A tryptophan on a strand of our target, a cupin type-2 domain-containing protein, marks the site, together with a nearby methionine, isoleucine and phenylalanine. Against it we set a 90-residue minibinder. Nothing here is measured; every structure and outcome is computed.

Here is the target: MEYEVVDTDSVAEIEMAGIDQFPAGHKQLTAALGLDETHVNVWRYESGDSTAFHAHREQEEVFYVLEGEFEVTLGDPEDPETRRIGPGSAYAAGPEVGHGHEYLGDDEGLVLAIGAPPVDDTFRDPETL

And here is the starting binder: GTNYYVKFGDYIVEIDEEAIEILEEISDMDFEEILEVVEELEEEGKDNYFIIAVLLLAYFFMAENGNVGSEEVREFEDLIEELIEEEKDR

The predicted pose of the binder on its target:
């Protein structure tokens, strides 16, 4: 793609209800913008929701908090660091670095997630990390 | 009991425990392998609502893991929209 502009209000959200402890929904900006080198999503969280602790083999990820307060868990699963962050703060995790975050509020949390390169391996077991 | 559903645009699809159990199996699959699962579900007589639910769950979790590029995301969206359109024509 040469260039693209999208209003996130025009992007359909996929939502999941009745299942706690992962994101309430997200919008896929990767496809909406036609991205080939980066992966971009906006994730939405409600009370008790989280992005589970995980890692990627090759992908670097950045998360930018748009709305709400989050507790971030980083590093070694046996001895992780935790940090509390809010709107305007970001964190990044390189390849093989464990990371996750939990929404601490009772209203709505929003996180912009960016990953690069897009991992082309469509088969991956998070538990083998 | 717990009631699960997935909403995509204007479509709301109920998800039962069987669809969730299949998700654990398909979370490690690529797009072509998921299409084979969909074909098997069709041969078992599963209706389009169940198949749409499985595809939406696969789409949700593959995007969460960051394992897909824009082409694969678009192919999922196209297949889901096609199946939804078939149900609207019934």
């Amino acid at each position: 793609m040469e260039y693209e502009v999208v209003d996130t209000d025009s992007v359909a959200e996929i939502e999941m209800a009745g299942i706690d402890q992962f994101p309430a929904g997200h919008k896929q900006l990767t496809a909406a913008l036609g991205l080939d080198e980066t992966h971009v999503n906006v994730w939405r969280y409600e009370s008790g929701d989280s992005t589970a602790f995980h890692a990627h083999r090759e992908q670097e990820e950045v998360f930018y908090v748009l709305e709400g307060e989050f507790e971030v868990t980083l590093g070694d699963p046996e001895d992780p660091e935790t940090r509390r962050i809010g709107p305007g703060s970001a964190y990044a995790a390189g390849p093989e670095v464990g990371h996750g975050h939990e929404y601490l509020g009772d209203d709505e949390g929003l996180v912009l997630a960016i990953g690069a390169p897009p991992v082309d391996d469509t088969f991956r077991d998070p538990e083998t990390l | 009991g717990t009631n699960y559903y997935v909403k995509f645009g204007d479509y709301i699809v109920e998800i039962d425990e069987e669809a969730i159990e299949i998700l654990e199996e398909i979370s490690d699959m690529d797009f072509e392998e998921i299409l084979e699962v969909v074909e098997e579900l069709e041969e078992e007589g599963k209706d389009n609502y169940f198949i749409i639910a499985v595809l939406l769950l696969a789409y949700f979790f593959m995007a969460e893991n960051g394992n897909v590029g824009s082409e694969e995301v678009r192919e999922f969206e196209d297949l889901i929209e096609e199946l939804i359109e078939e149900e609207k024509d019934r």

The binder's first strand pairs with target Glu15 and Ala17, its third helix covers Ile14, Met16, Phe22 and that tryptophan, Trp43, and its fourth helix meets Gln28 and Ala31. Each trial alters the working design, meaning the best so far.

N65R/N67A, placed in the starting binder, shifts predicted binding favorably. Residue 65 trades a backbone hydrogen bond to target His56 for a salt bridge with Asp120 and contact with Thr122, while Ala67 settles against Asp120. Charge pairing plausibly helps, though the substitutions arrive together. We keep both.

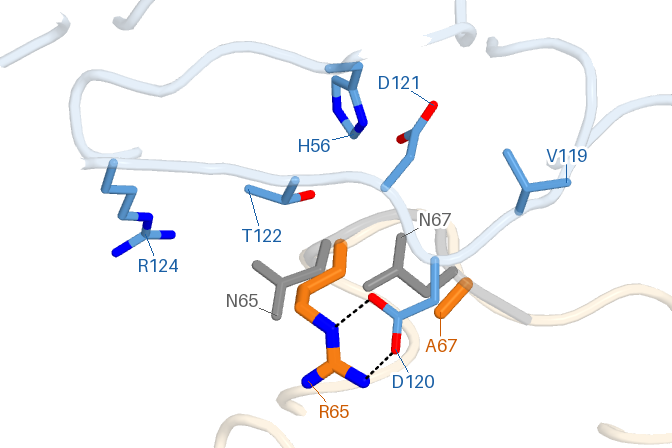
N65R/N67A near target Asp120 and Thr122, with old side chains gray, new ones orange and target residues blue. These views use one predicted model apiece and draw its polar contacts as dashes; the discussion ignores those that don't recur across predictions.

With K7Y/E64Y, binding is expected to stay about level. Binder Tyr7 preserves the backbone pairing with target Glu15, and Tyr64 reaches beyond Phe22 and Trp43 to Pro23, Thr51 and Ala52. The extra contact brings no clear gain, so the working design stands.

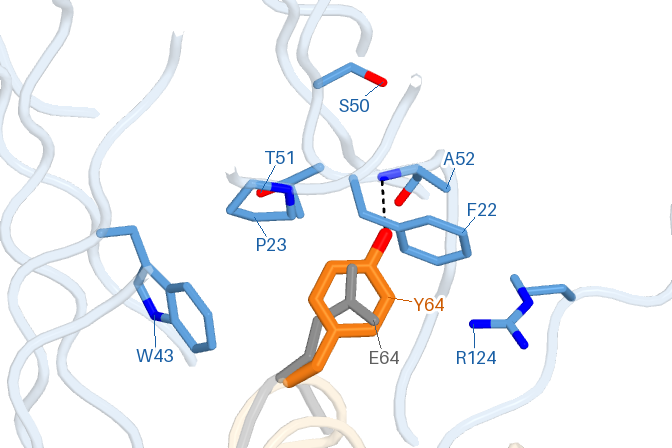
E64Y among target Phe22, Pro23, Trp43 and Thr51.

Per the model, Y5W/A67R probably lowers affinity sharply. Binder Tyr5 was paired with target Ala17, and Ala67 lay against Asp120. The bulkier variant cannot be placed reliably, so we have no new contacts to interpret.

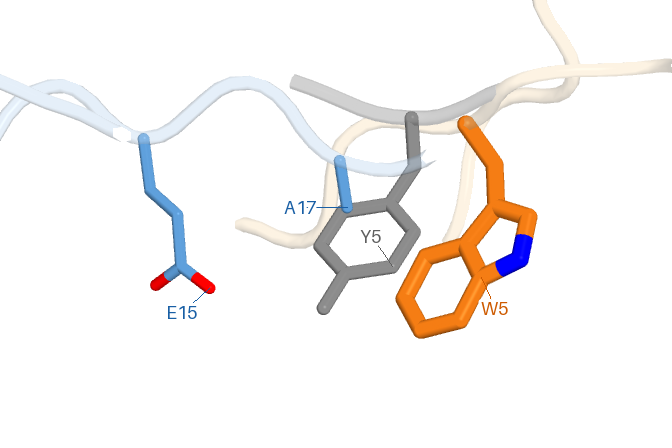
Y5W laid onto the earlier pose, beside target Glu15 and Ala17.

Basically, L57F/A63S/V68L pushes predicted binding upward. Binder Phe57 extends from target Met16 to Ile19, Ser63 adds a hydrogen bond to Gln28, and Leu68 remains peripheral. Either the wider hydrophobic cover or the new hydroxyl could be responsible. All three go forward.

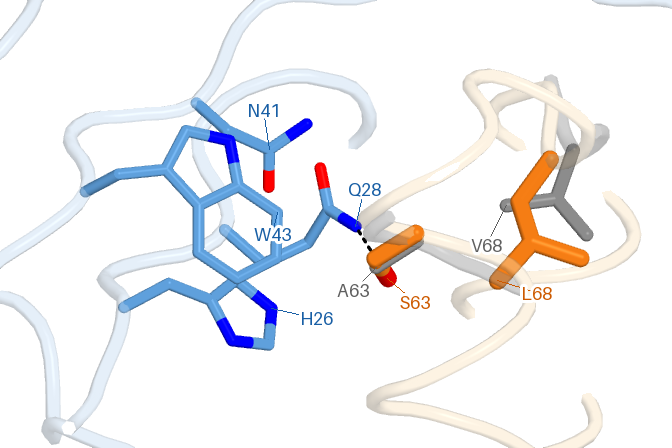
A63S/V68L with target His26, Gln28 and Trp43.

Carrying F60V, the binder is predicted to bind better than the working design. Valine gives up target Pro23 and Gly25 but still touches Ile14, Met16, Phe22, His26 and Trp43. Perhaps the ring crowded this hydrophobic patch. Valine stays.

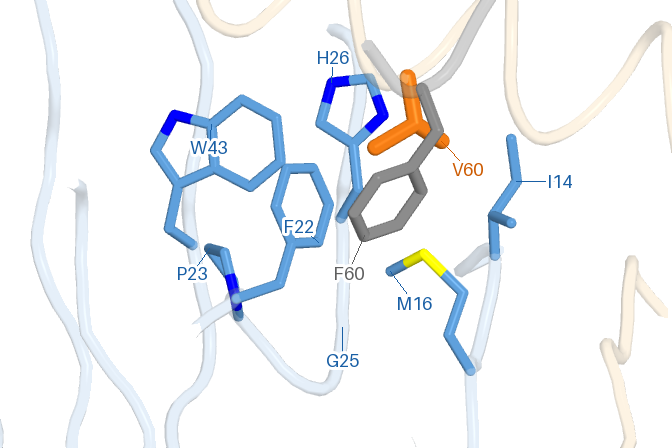
F60V amid target Ile14, Met16, Phe22 and Trp43.

N3E/A67S, placed in the working design, shifts computed binding very unfavorably. Binder residue 3 still only grazes target Ala17 and Gly18, and serine meets Asp120 as alanine did. Binder Arg65 and Ser70 lose hydrogen bonds, but the contacts hardly explain so large a drop.

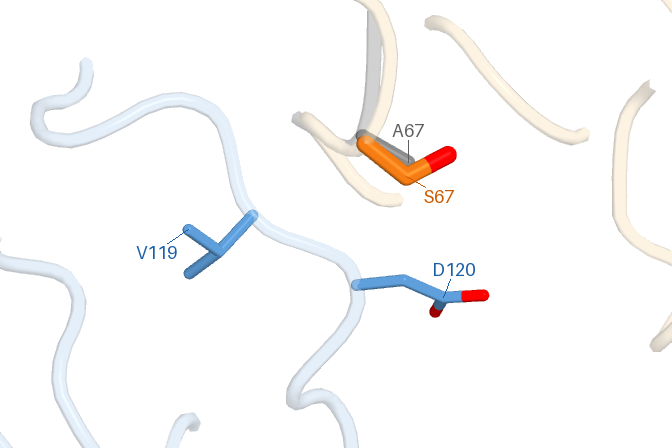
A67S beside target Val119 and Asp120.

Once we introduce F61Y/G66F, binding is expected to fall steeply. Binder Tyr61 stays on target Phe22. Phe66 reaches target His39, Ala113 and their neighbors, but glycine's backbone pairing with Val119 disappears, as does the salt bridge to Asp120. The ring may displace the binder's loop.

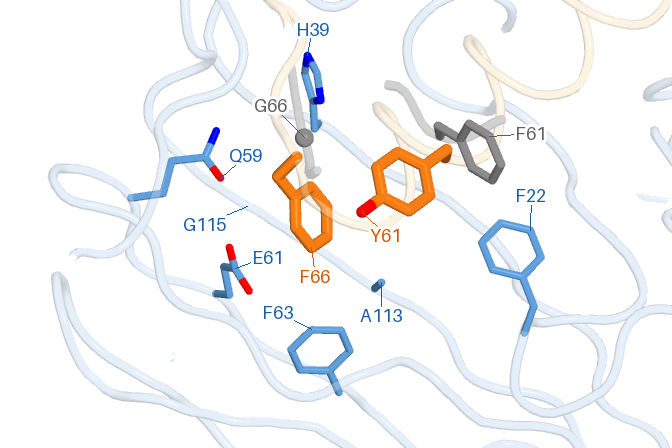
F61Y/G66F with target Phe22, His39, Gln59 and Ala113.

The model suggests that A67L greatly lowers affinity. Leucine lies against target Val119 instead of Asp120, and binder Ser63 loses its hydrogen bond to Gln28. This substitution comes alone, so position 67 itself is sensitive, perhaps because leucine cannot fit where alanine sits.

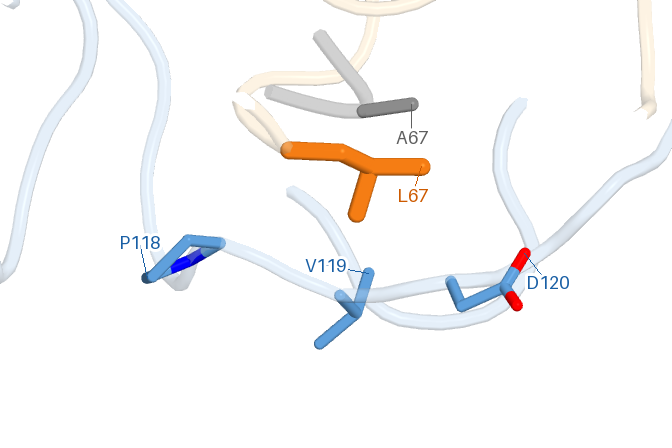
A67L beside target Pro118, Val119 and Asp120.

F8Y/V73A moves modelled binding upward. Binder residue 8 still touches target Ala12 and Ile14, and residue 73 still touches Gln28 and Ala31. Binder Ser70, however, shifts from Thr30 and Ala31 toward Gly34 and Leu35, so the smaller alanine may let the fourth helix reseat. We keep both.

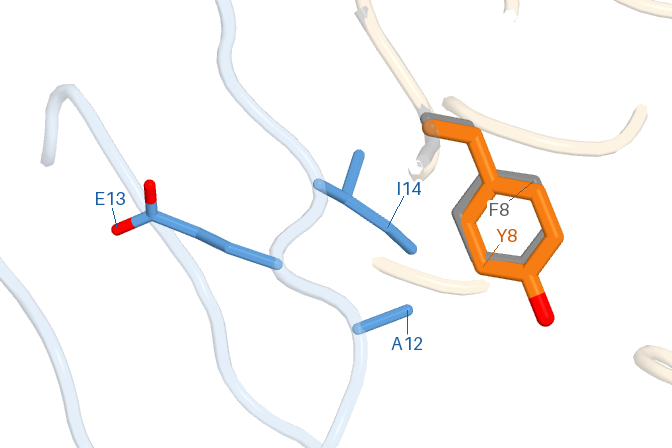
F8Y beside target Ala12, Glu13 and Ile14.

With E64I/G66M/A67V, the binder is predicted to bind far worse. Ile64 forfeits a salt bridge to target Arg124, and Val67 spreads onto Val119. Met66, like phenylalanine earlier, reaches target His39 and Ala113 while losing the backbone pairing with Val119. Again, bulk in this loop looks costly.

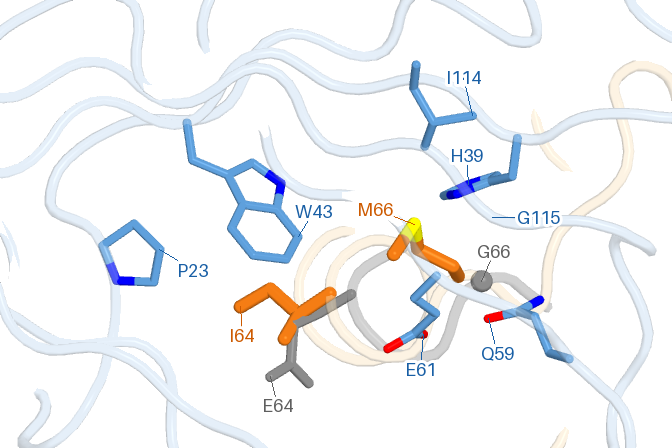
E64I/G66M with target Pro23, His39, Trp43 and Gln59.

Putting E64V/E77Q into the working design shifts predicted binding unfavorably. Val64 retains target Phe22 and Trp43 but cannot form glutamate's salt bridge with Arg124, while residue 77 only brushes Gln28 and Ala31 either way. Losing that bridge is an incomplete explanation, since the variant with tyrosine at 64 held level.

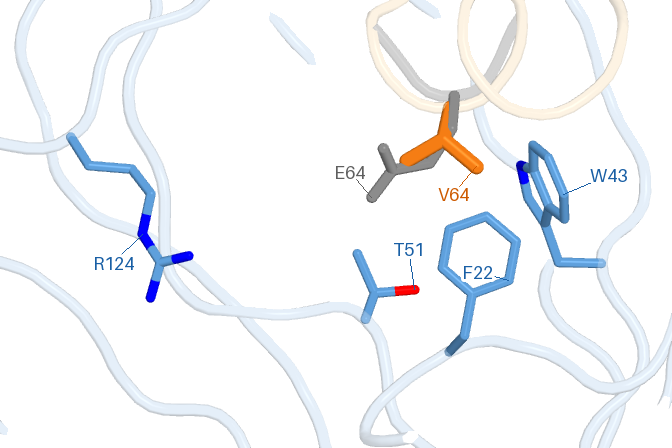
E64V near target Phe22, Trp43 and Arg124.

For P4 and Lys23 together, that is Y4P/L23K, binding is expected to increase. Proline touches target Gly18 as tyrosine did. On the binder's first helix, Leu23 made no lasting contact, whereas lysine lies along target Ile19 and Phe22 and hydrogen bonds to Gln21 and the Asp20 backbone. Its long hydrocarbon stem and polar tip seem suited to this mixed loop. Both substitutions go forward.

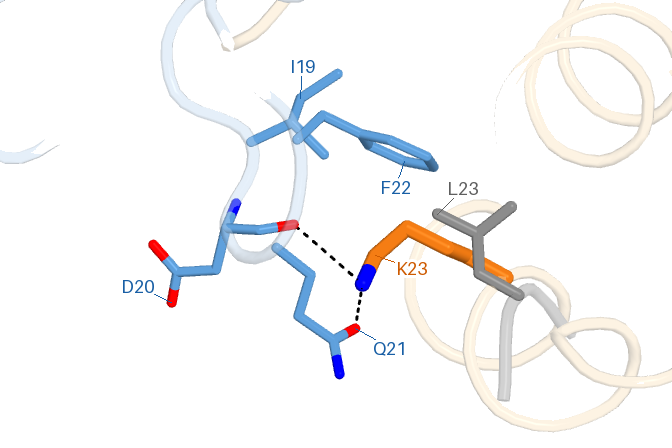
L23K with target Ile19, Asp20, Gln21 and Phe22.

Per the model, Y5F/L68I/S70D probably cuts affinity severely. Binder Phe5 loses the hydrogen bond to target Glu15, and Ile68 stays marginal. Asp70 gives up serine's side-chain hydrogen bonds to Leu35 and Asp36 and puts a negative charge beside that aspartate, so repulsion likely contributes.

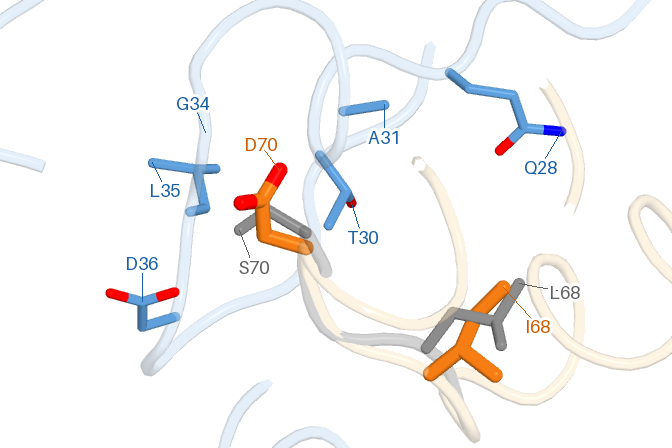
L68I/S70D near target Thr30, Leu35 and Asp36.

N3S/A53P/G69N pushes predicted binding downward. Binder residues 3 and 53 remain off the interface, while Asn69 gains contact with target Asp36 and Pro118. Proline may disturb the third helix, or the loop may need glycine's flexibility; the contacts cannot tell us.

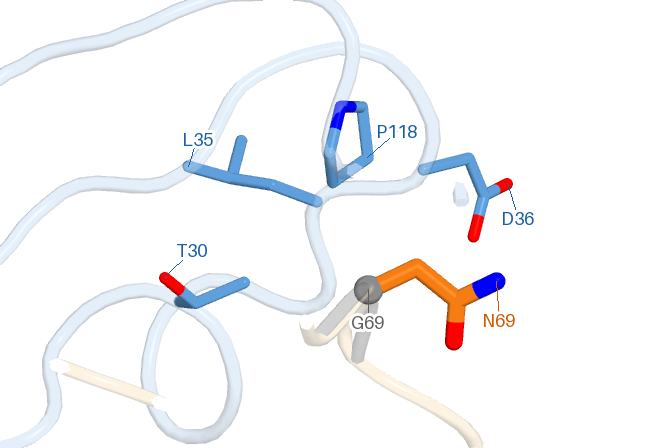
G69N near target Asp36 and Pro118.

Carrying R65E, the binder is modelled to bind worse. Glutamate finds a salt bridge with target Arg124, but faces a like charge at Asp120, arginine's former partner. Complementing Asp120 appears to matter more.

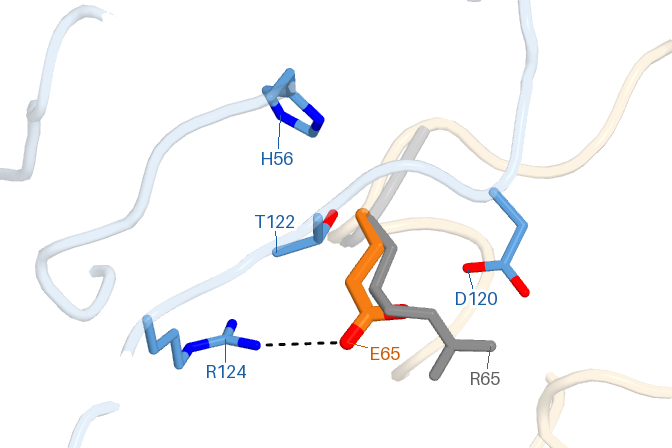
R65E with target Asp120, Thr122 and Arg124.

S70A, placed in the working design, shifts computed binding unfavorably. Alanine keeps the backbone pairing with target Leu35 but loses the hydroxyl's bonds to Asp36 and the Leu35 backbone, which suggests that the hydroxyl itself is useful.

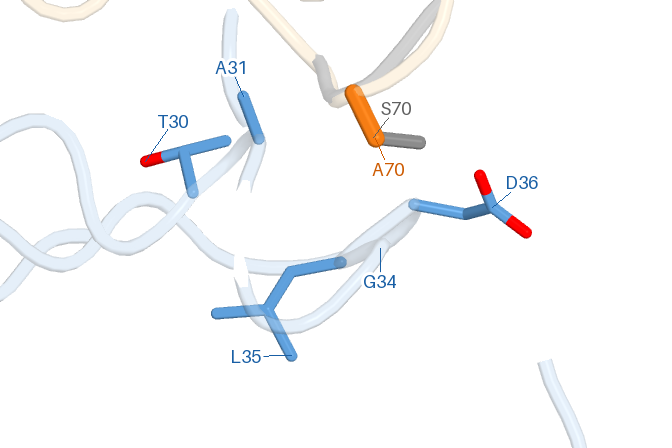
S70A beside target Gly34, Leu35 and Asp36.

Once we consider K46R/S70A, binding is expected to decrease. Binder residue 46 sits in a loop with no stable target contact before or after, and the same serine hydrogen bonds vanish. S70A alone could account for this.

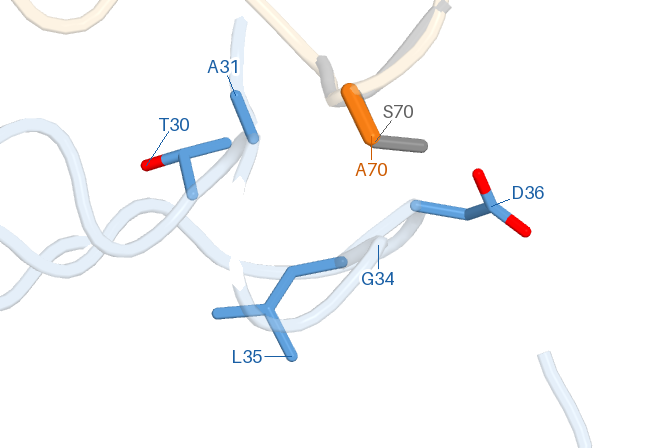
S70A with target Thr30, Ala31, Leu35 and Asp36.

By the model's account, F57M/L68E/G69A probably lowers affinity a great deal. Binder Met57 holds target Met16 but releases Ile19 and Phe22, while residues 68 and 69 stay at the fringe. Lost aromatic cover is a plausible cause, though the loop substitutions may share the blame.

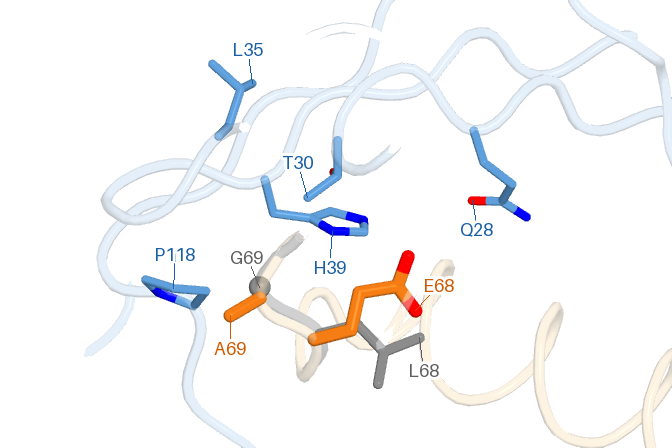
L68E/G69A near target Thr30, His39 and Pro118.

Basically, R65N/A73V pushes predicted binding downward. Asn65 hydrogen bonds to target Arg124 but loses the Asp120 salt bridge. With valine restored, binder Ser70 slips back toward target Thr30 and Ala31 and away from Asp36, supporting the idea that size at 73 steers this helix.

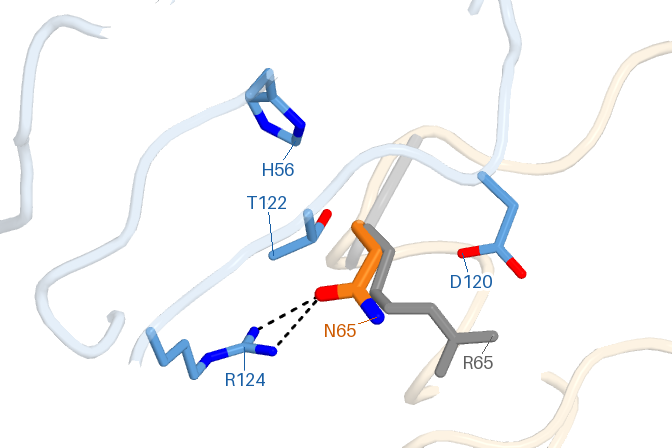
R65N near target Asp120, Thr122 and Arg124.

So the best design overall is the one reached with Y4P/L23K. It carries Y4P/F8Y/L23K/L57F/F60V/A63S/N65R/N67A/V68L/V73A, has a confidently modelled interface, and is predicted to bind far better than the start.

Here is its sequence: GTNPYVKYGDYIVEIDEEAIEIKEEISDMDFEEILEVVEELEEEGKDNYFIIAVLLFAYVFMSERGALGSEEAREFEDLIEELIEEEKDR

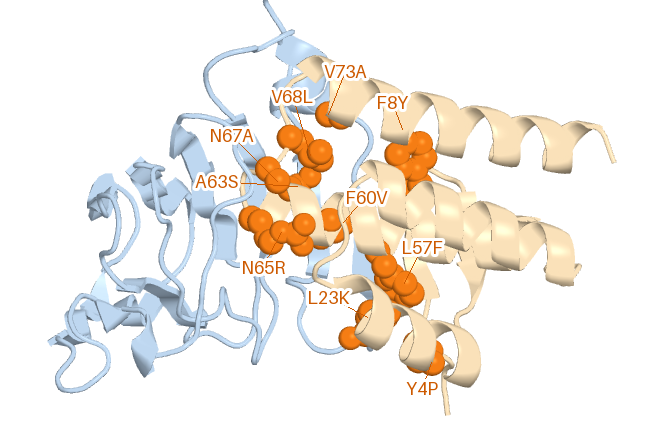
The final complex, target pale blue and binder pale orange, with side chains that differ from the start as orange spheres.

What does this target want? The predictions favor a binder whose residues 5, 7 and 9 pair backbone to backbone with target Ala17, Glu15 and Glu13. Over the hydrophobic patch around Met16, Phe22 and Trp43, they prefer a compact valine at binder position 60. They also favor an aromatic ring at 57, serine at 63 facing target Gln28, lysine at 23 and a small residue at 73, although each of these arrives alongside other substitutions.

At the target's acidic edges, single substitutions support arginine at binder position 65 for Asp120 and serine at 70 for Leu35 and Asp36. Between them, the binder's loop fares best with Gly66 and Ala67. The predictions argue against acids at 65 or 70, against enlarging 66 or 67, and against assuming that a side chain is better simply because it touches more of the target.